# A nanobody against a DUF86 domain-containing protein

The nanobody covers a helical surface on a DUF86 domain-containing protein from unclassified Planctomycetota. This surface is formed mainly by helices near the two ends of the target chain and mixes polar, charged and hydrophobic side chains. All structures and binding effects here are computed, not measured, and may be mistaken.

Target sequence: MVNQEIITRLFSLLNQYLSELKAEQQITWDDFSKGVKFKRYIERTLQMAIEVCFDAGNHIISDEGWPEAKTNREIFVRLSEKRVISASLLEDLLQMSSFRNRVVHDYADINPEVVFGILRNHLKDFESYISEILKWIESQN

Starting nanobody: QVQLQESGGGLVQAGGSLRLSCAASGSILDFNSAGWYRQAPGKQREFVAISLIFLTHYAGSVKGRFTISRDNAKNTVYLQMNSLEPEDTAVYYCNVNRGRDSYWGQGTQVTVSA

In silico complex, binder last:
């Protein structure tokens, strides 16, 4: 039911963004906070990674014939309800959804400490998203 | 600009093994993912295996029998296929991705006789 070619291509793109973020993961707060160019690079790359997560989730919901998610947040809720992703991962992804909404709607209010914290401590959430979905796909065959 | 060449296909009896190779040429040295797909006569192309940097994933029908690996020094992706079954008969395609770009080989025939 799930189109694995589409999902694996989306995850390849997510993996590229993740690799770019990991290359910067060990940056100090001082270096992170020095200039706007670097902050915007990290913010934008995180936004793109989160949006790929939305796209992959929407593809799964559509291919399985589940009701359409009305919001980006609902994409992750729906996946958790269907046991595609774990409840603990859902908590982290809902925080990512909230972060992405701030980037889109409240760009002047983006807290750089939140961006730095996601870069340092939450890149594993993207890896978990990929691995949990692929494991779920395997269980469906 | 990027060219993929599969090799290592052929005829093998059920229970046998083959190792497919996919050599990449051109300007791509690192890929975000490398994978294998297959297409049997009269069927749609189906997923076989993918290697992401931090994990590998296999179709359920091949898990435990097939292994994908990479040799970055040779710019080559492999598919080791063990315990082959007649249902594995197909043209096997290598796929690599870099960013939004996706590259495909021309395919190599694998035929598994009963």
């Amino acid at each position: 039911m799930v189109n694995q070619e589409i999902i694996t291509r989306l995850f390849s793109l997510l993996n590229q963004y993740l690799s770019e973020l990991k290359a910067e993961q060990q940056i100090t707060w001082d270096d992170f906070s020095k200039g706007v160019k670097f902050k915007r690079y990290i913010e934008r790359t995180l936004q793109m990674a989160i949006e790929v997560c939305f796209d992959a989730g929407n593809h799964i919901i559509s291919d399985e014939g589940w009701p359409e998610a009305k919001t980006n947040r609902e994409i992750f809720v729906r996946l958790s309800e269907k046991r595609v992703i774990s409840a603990s991962l859902l908590e982290d992804l809902l925080q990512m959804s909230s972060f992405r909404n701030r980037v889109v709607h409240d760009y002047a209010d983006i807290n750089p400490e939140v961006v730095f914290g996601i870069l340092r401590n939450h890149l594993k959430d993207f890896e978990s998203y990929i691995s949990e979905i692929l494991k779920w796909i395997e269980s469906q065959n | 600009q990027v060219q993929l060449q599969e090799s290592g296909g052929g005829l093998v009896q059920a229970g046998g093994s083959l190792r497919l190779s996919c050599a990449a040429s051109g300007s791509i040295l690192d890929f975000n993912s490398a994978g294998w797909y297959r297409q049997a006569p009269g069927k749609q192309r189906e997923f076989v295996a993918i290697s992401l940097i931090f994990l590998t994933h296999y179709a359920g029908s091949v898990k435990g029998r097939f292994t994908i690996s990479r040799d970055n020094a040779k710019n080559t992706v492999y598919l080791q296929m063990n315990s082959l079954e007649p249902e594995d008969t197909a043209v096997y395609y290598c796929n690599v991705n870099r960013g939004r770009d996706s590259y495909w080989g021309q395919g190599t025939q694998v035929t598994v006789s009963a």

Numbering is sequential along each chain, with no antibody scheme. Mutations are always in the binder, and each mutant is made from and compared with the best design so far, the incumbent.

## S to D at position 33, F to D at position 54

Binder S33, in CDR1, hydrogen-bonds to target S12, while F54, in CDR2, packs against target N15, E127 and I130. The mutant is a poorer predicted binder. D33 keeps the hydrogen bond, but D54 gives up the ring's packing and brings a negative charge near target E127, probably an unfavorable exchange.

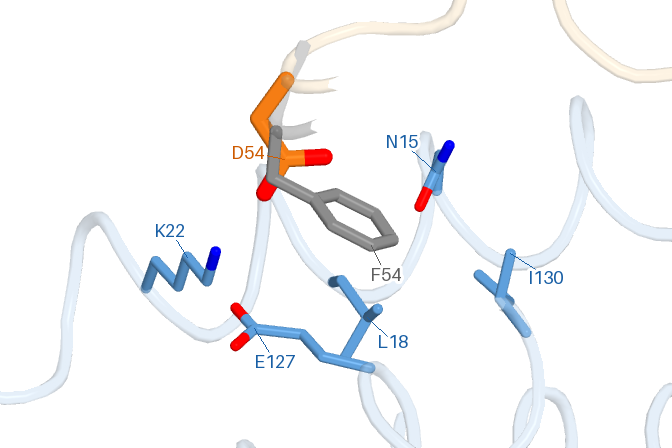
F to D at position 54 near target N15, E127 and I130, with the old side chain gray, the new one orange and target residues blue. Dashes in these pictures mark polar contacts in a single prediction; the text follows the consensus of the predictions, so the two can differ.

## S to N at position 33, I to D at position 53

Binder S33 bonds to target S12, and I53 in CDR2 only grazes target N15 and S19. Predicted affinity is higher, and this mutant becomes the incumbent. N33 preserves the bond, while D53 adds one to target S19. A polar group plausibly suits these neighbors better than isoleucine, though either mutation could contribute.

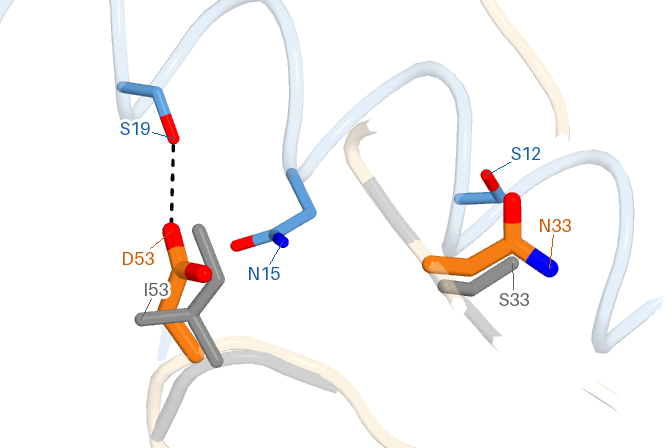
S to N at position 33 and I to D at position 53, with target S12, N15 and S19.

## N to E at position 33, F to Y at position 54

Binder N33 hydrogen-bonds to target S12, and F54 rests on target E127 and I130. This mutant is expected to be a much weaker binder. It has no reliable placement on the target, so the cause could be glutamate's length and charge, tyrosine's added hydroxyl, or both.

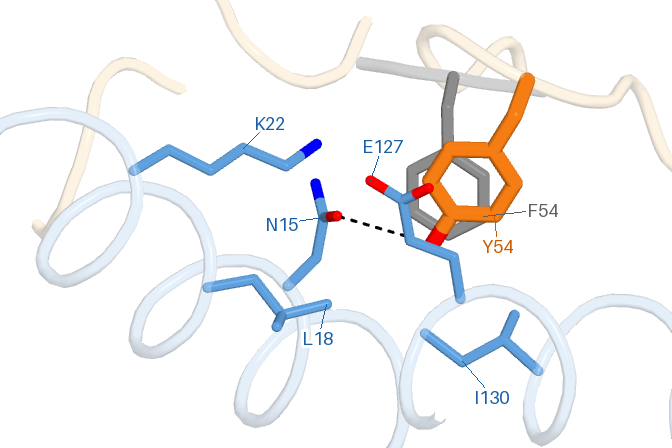
F to Y at position 54, with target N15, E127 and I130.

## F to A at position 54, R to K at position 100

Binder F54 packs against target E127 and I130. R100, in CDR3, touches target L13 and bonds through its backbone to target R9. Predicted affinity is far lower. A54 makes no lasting contact, and K100 keeps L13 but loses the backbone bond. Removing the ring probably costs packing that lysine cannot replace.

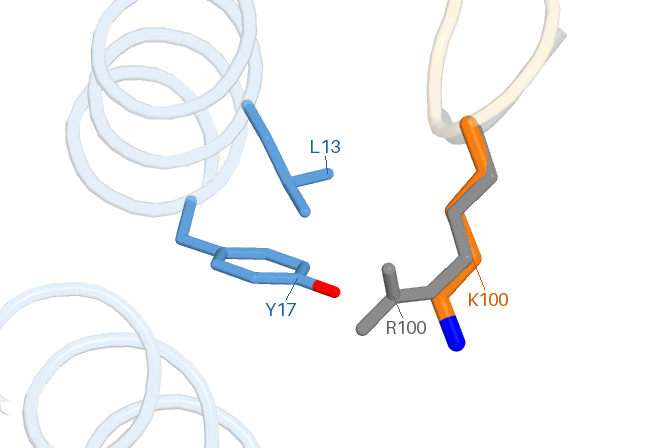
R to K at position 100, with target L13 and Y17.

## I to R at position 50, L to A at position 52

In CDR2, binder I50 lies against target T8 and L52 against target N15. The result is a much poorer predicted binder, with no dependable bound arrangement. Adding a long charged side chain while shortening its neighbor may disrupt a close-fitting hydrophobic patch.

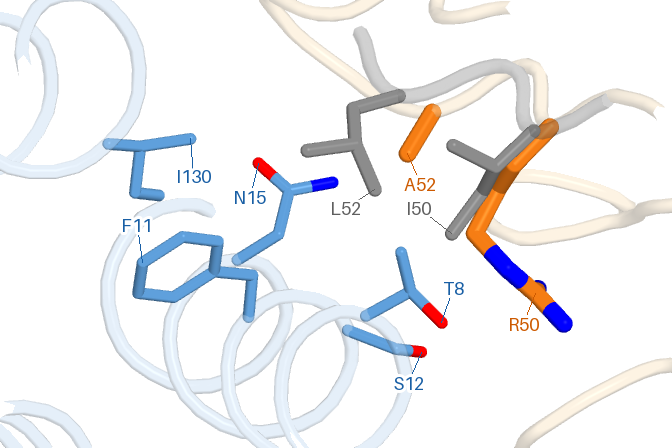
I to R at position 50 and L to A at position 52, overlaid on the earlier pose, with target T8, S12 and N15.

## T to I at position 56, S to K at position 102

Binder T56 in CDR2 has no stable target contact, and S102 in CDR3 just brushes target R9. The mutant is expected to be a stronger binder and becomes the incumbent. I56 also lacks steady contact, and K102 only skims target R9 and L13. Elsewhere, binder Y37 and L52 gain packing on target R9 and I130 respectively, although binder R45 nears the like-charged R9. The benefit may be indirect.

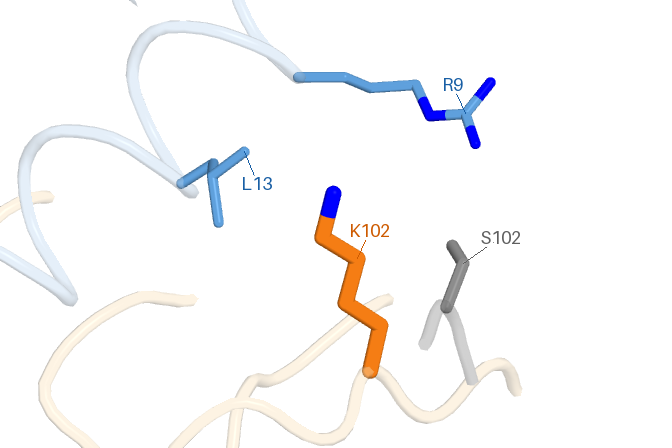
S to K at position 102, with target R9 and L13.

## L to S at position 29, N to L at position 97

Binder L29 in CDR1 makes no consistent contact, while N97 in CDR3 hydrogen-bonds to target S12. This better predicted binder takes over as the incumbent. S29 still makes no regular contact, and L97 packs against S12. A snug nonpolar fit may outweigh the lost bond, but the two mutations are not separated.

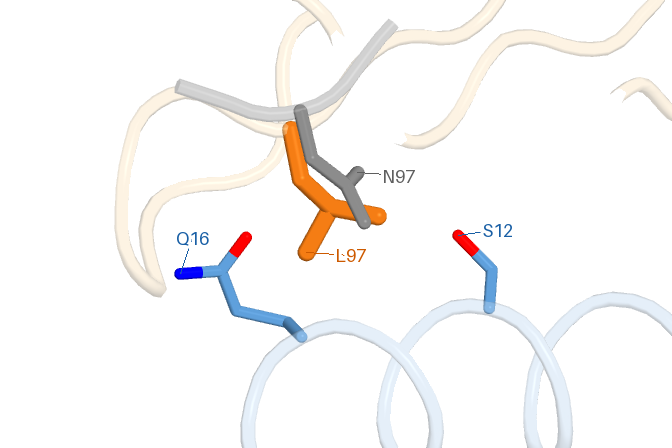
N to L at position 97, with target S12 and Q16.

## N to Y at position 33, D to Q at position 53

In the incumbent, N33 packs on target S12 and N15, both N33 and D53 hydrogen-bond to N15, and D53 forms a salt bridge with target K22. Predicted affinity is much lower, and the mutant's placement is uncertain. Tyrosine may crowd the helix, and neutral glutamine cannot make the salt bridge.

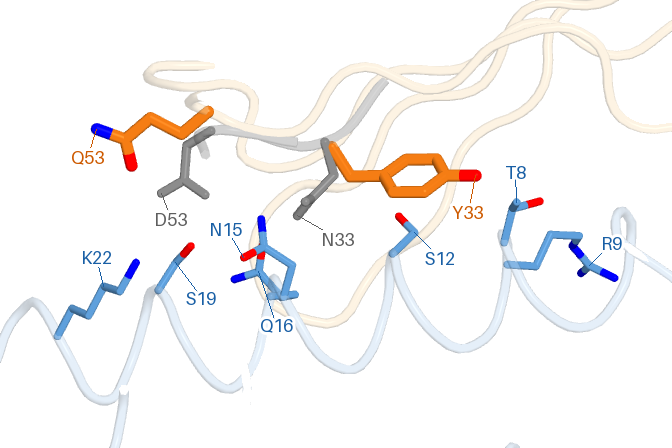
N to Y at position 33 and D to Q at position 53, overlaid on the earlier pose, with target S12, N15 and K22.

## F to K at position 54, G to Y at position 99

Binder F54 covers target N15, E127 and I130, while G99 in CDR3 hardly meets target Q16. A far weaker binder is expected, and no trustworthy pose emerges. Lysine could in principle pair with E127 but lacks a flat packing face, and replacing glycine may strain the loop.

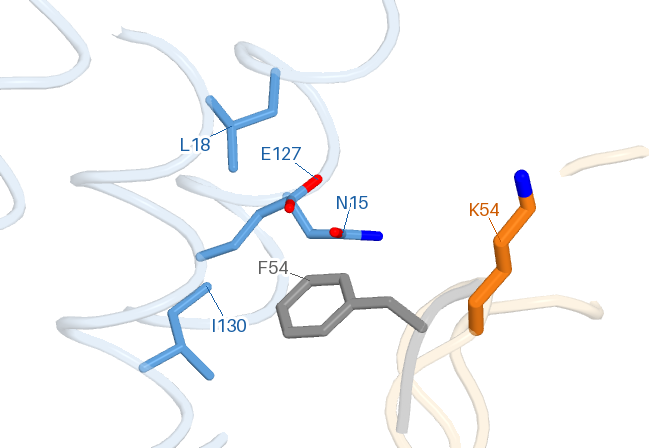
F to K at position 54, with target N15, E127 and I130.

## F to L at position 54, L to N at position 97

Binder F54 sits on target N15, E127 and I130, and L97 on target S12. The mutant is a far poorer predicted binder, without a convincing bound structure. Earlier designs dock with N97, which suggests that leucine, although hydrophobic, does not substitute for the ring.

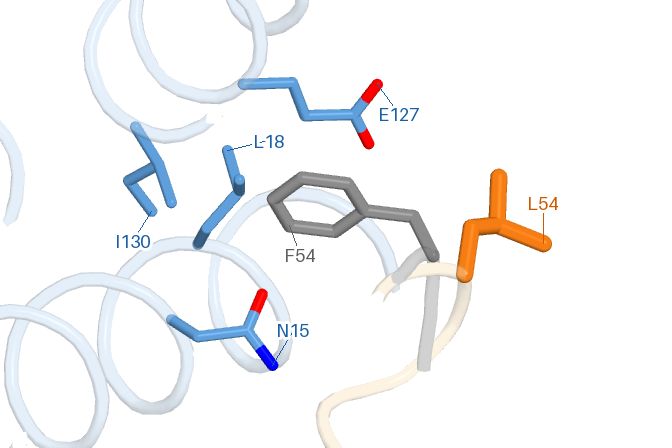
F to L at position 54, overlaid on the earlier pose, with target N15, E127 and I130.

## F to R at position 54, L to Q at position 97

The same binder residues change: F54, against target N15, E127 and I130, and L97, against target S12. Predicted affinity is sharply lower, and docking is unresolved. Two nonpolar side chains give way to flexible polar ones, which may be costly to bury.

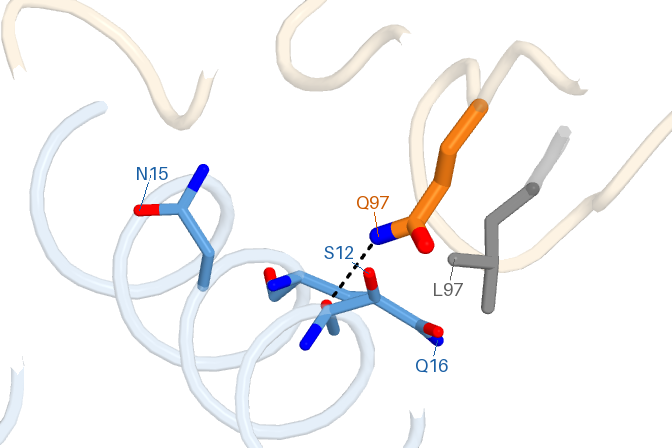
L to Q at position 97, with target S12, N15 and Q16.

## L to A at position 97, R to Y at position 100

Binder L97 touches target S12. In the incumbent, R100 packs on target Y17 and E20, forms a salt bridge with E20 and hydrogen-bonds to target T45. This mutant is expected to be a much weaker binder. A97 still touches S12, but Y100 trades arginine's contacts for packing on target M48. Binder N33 and F54 also lose target N15, so the damage probably extends beyond the salt bridge.

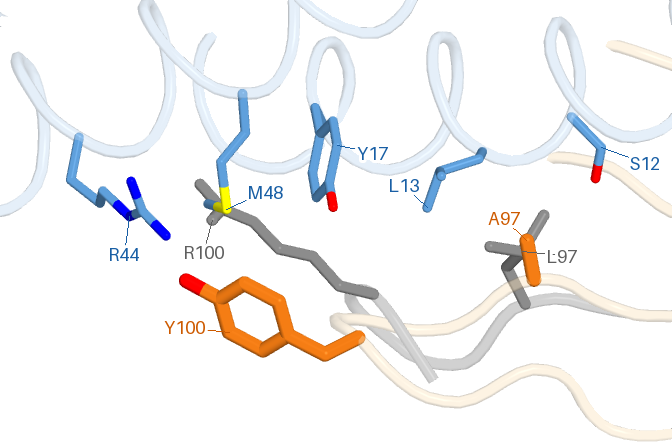
L to A at position 97 and R to Y at position 100, with the old binder overlaid on the new pose, near target S12, Y17 and M48.

## L to V at position 97, R to L at position 100

Binder L97 rests on target S12, and R100 engages target Y17, E20 and T45. The outcome is a much poorer predicted binder. V97 retains S12 and L100 retains Y17, but the polar bonds disappear and binder F54 leaves target N15. Hydrophobic contact alone seems insufficient at position 100.

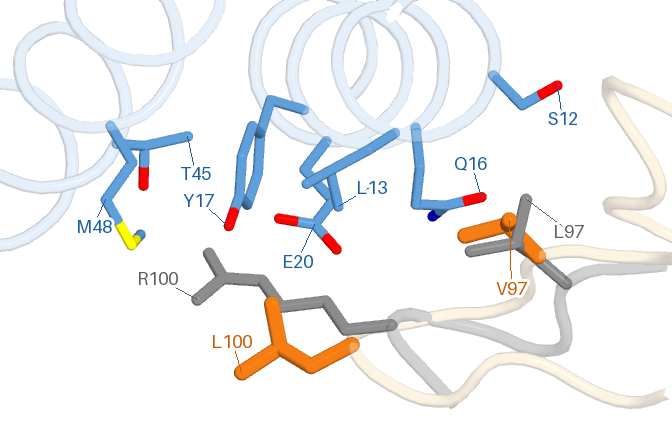
L to V at position 97 and R to L at position 100, with target S12, Y17, E20 and T45.

## N to Q at position 33, L to Q at position 97

Binder N33 bonds to target N15 and, like L97, packs on target S12. Predicted affinity is far lower. Q33 bonds to S12 and Q97 to target Q16, but binder Y37 in the framework loses target E5, T8 and R9. The glutamines may shift the nanobody, gaining local bonds at the framework's expense.

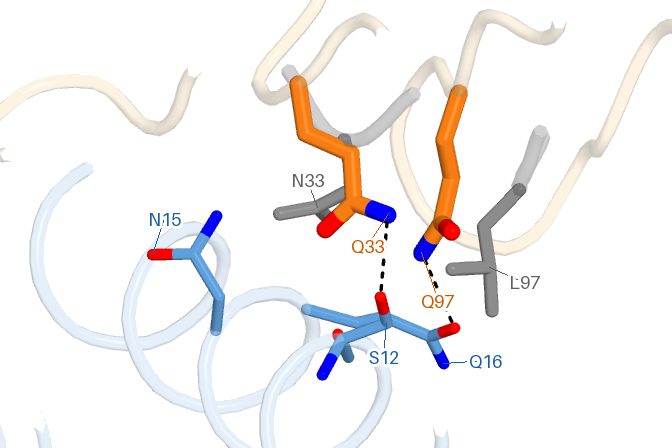
N to Q at position 33 and L to Q at position 97, with target S12, N15 and Q16.

## H to N at position 57, R to Y at position 100

Binder H57 in CDR2 hydrogen-bonds to target Q4 and E138 and packs on L134 and E138, while R100 holds target Y17, E20 and T45. The mutant is expected to be a far weaker binder and has no credible pose. The other Y100 mutant still docks, hinting that losing histidine adds to the harm.

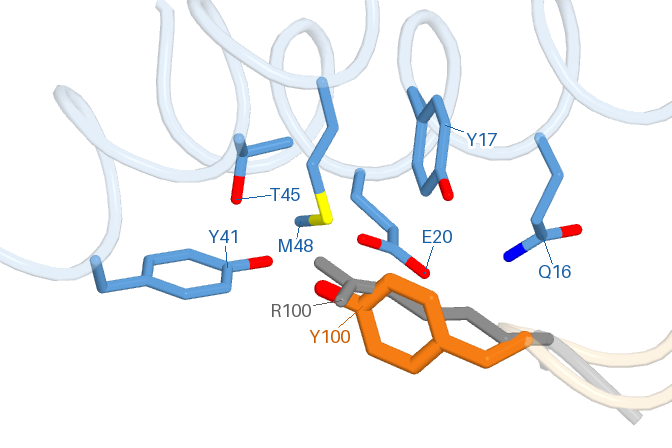
R to Y at position 100, overlaid on the earlier pose, with target Y17, E20 and T45.

## D to E at position 53, F to G at position 54

Binder D53 links target N15 and K22, beside F54 on target N15, E127 and I130. Predicted affinity is much lower, with no well-defined complex. Glutamate keeps the charge but changes its reach, while glycine removes the ring and may loosen CDR2.

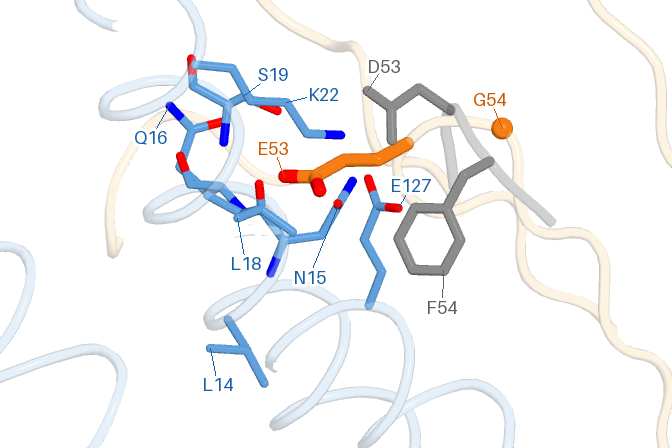
D to E at position 53 and F to G at position 54, overlaid on the earlier pose, with target N15, K22 and E127.

## The best design and what the target wants

The best design carries S29, N33, D53, I56, L97 and K102. It is a far better predicted binder than the start, with a confidently modelled interface.

Final nanobody: QVQLQESGGGLVQAGGSLRLSCAASGSISDFNNAGWYRQAPGKQREFVAISLDFLIHYAGSVKGRFTISRDNAKNTVYLQMNSLEPEDTAVYYCNVLRGRDKYWGQGTQVTVSA

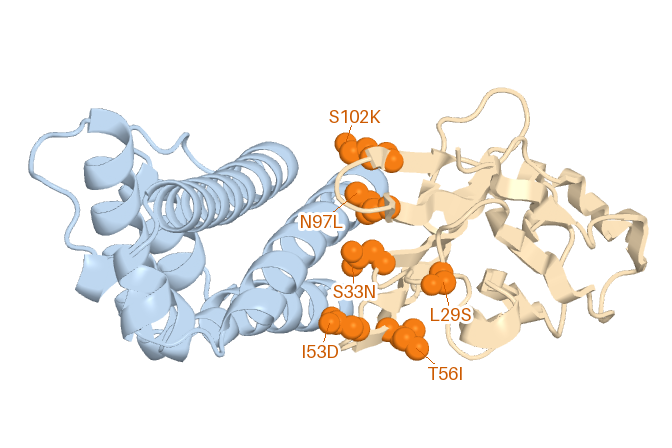
The final complex, with the target pale blue, the binder pale orange and side chains that differ from the start as orange spheres.

Because mutations come in pairs, individual preferences remain inferences. The predictions favor phenylalanine at binder position 54, against target N15, E127 and I130, flanked by hydrophobic I50, L52 and L55. Around target S12 and N15, they favor compact, polar asparagine at 33 and leucine at 97. Charged side chains suit positions with an opposite partner: binder D53 with target K22, and binder R100 with target E20. Binder H57 bridges target Q4 and E138, while framework residues Y37, R45 and F47 cover the target's first helix from Q4 to R9.

The predictions argue against replacing F54 or R100, lengthening the side chain at 33, placing an acid near target E127, or gaining hydrogen bonds at the cost of established packing.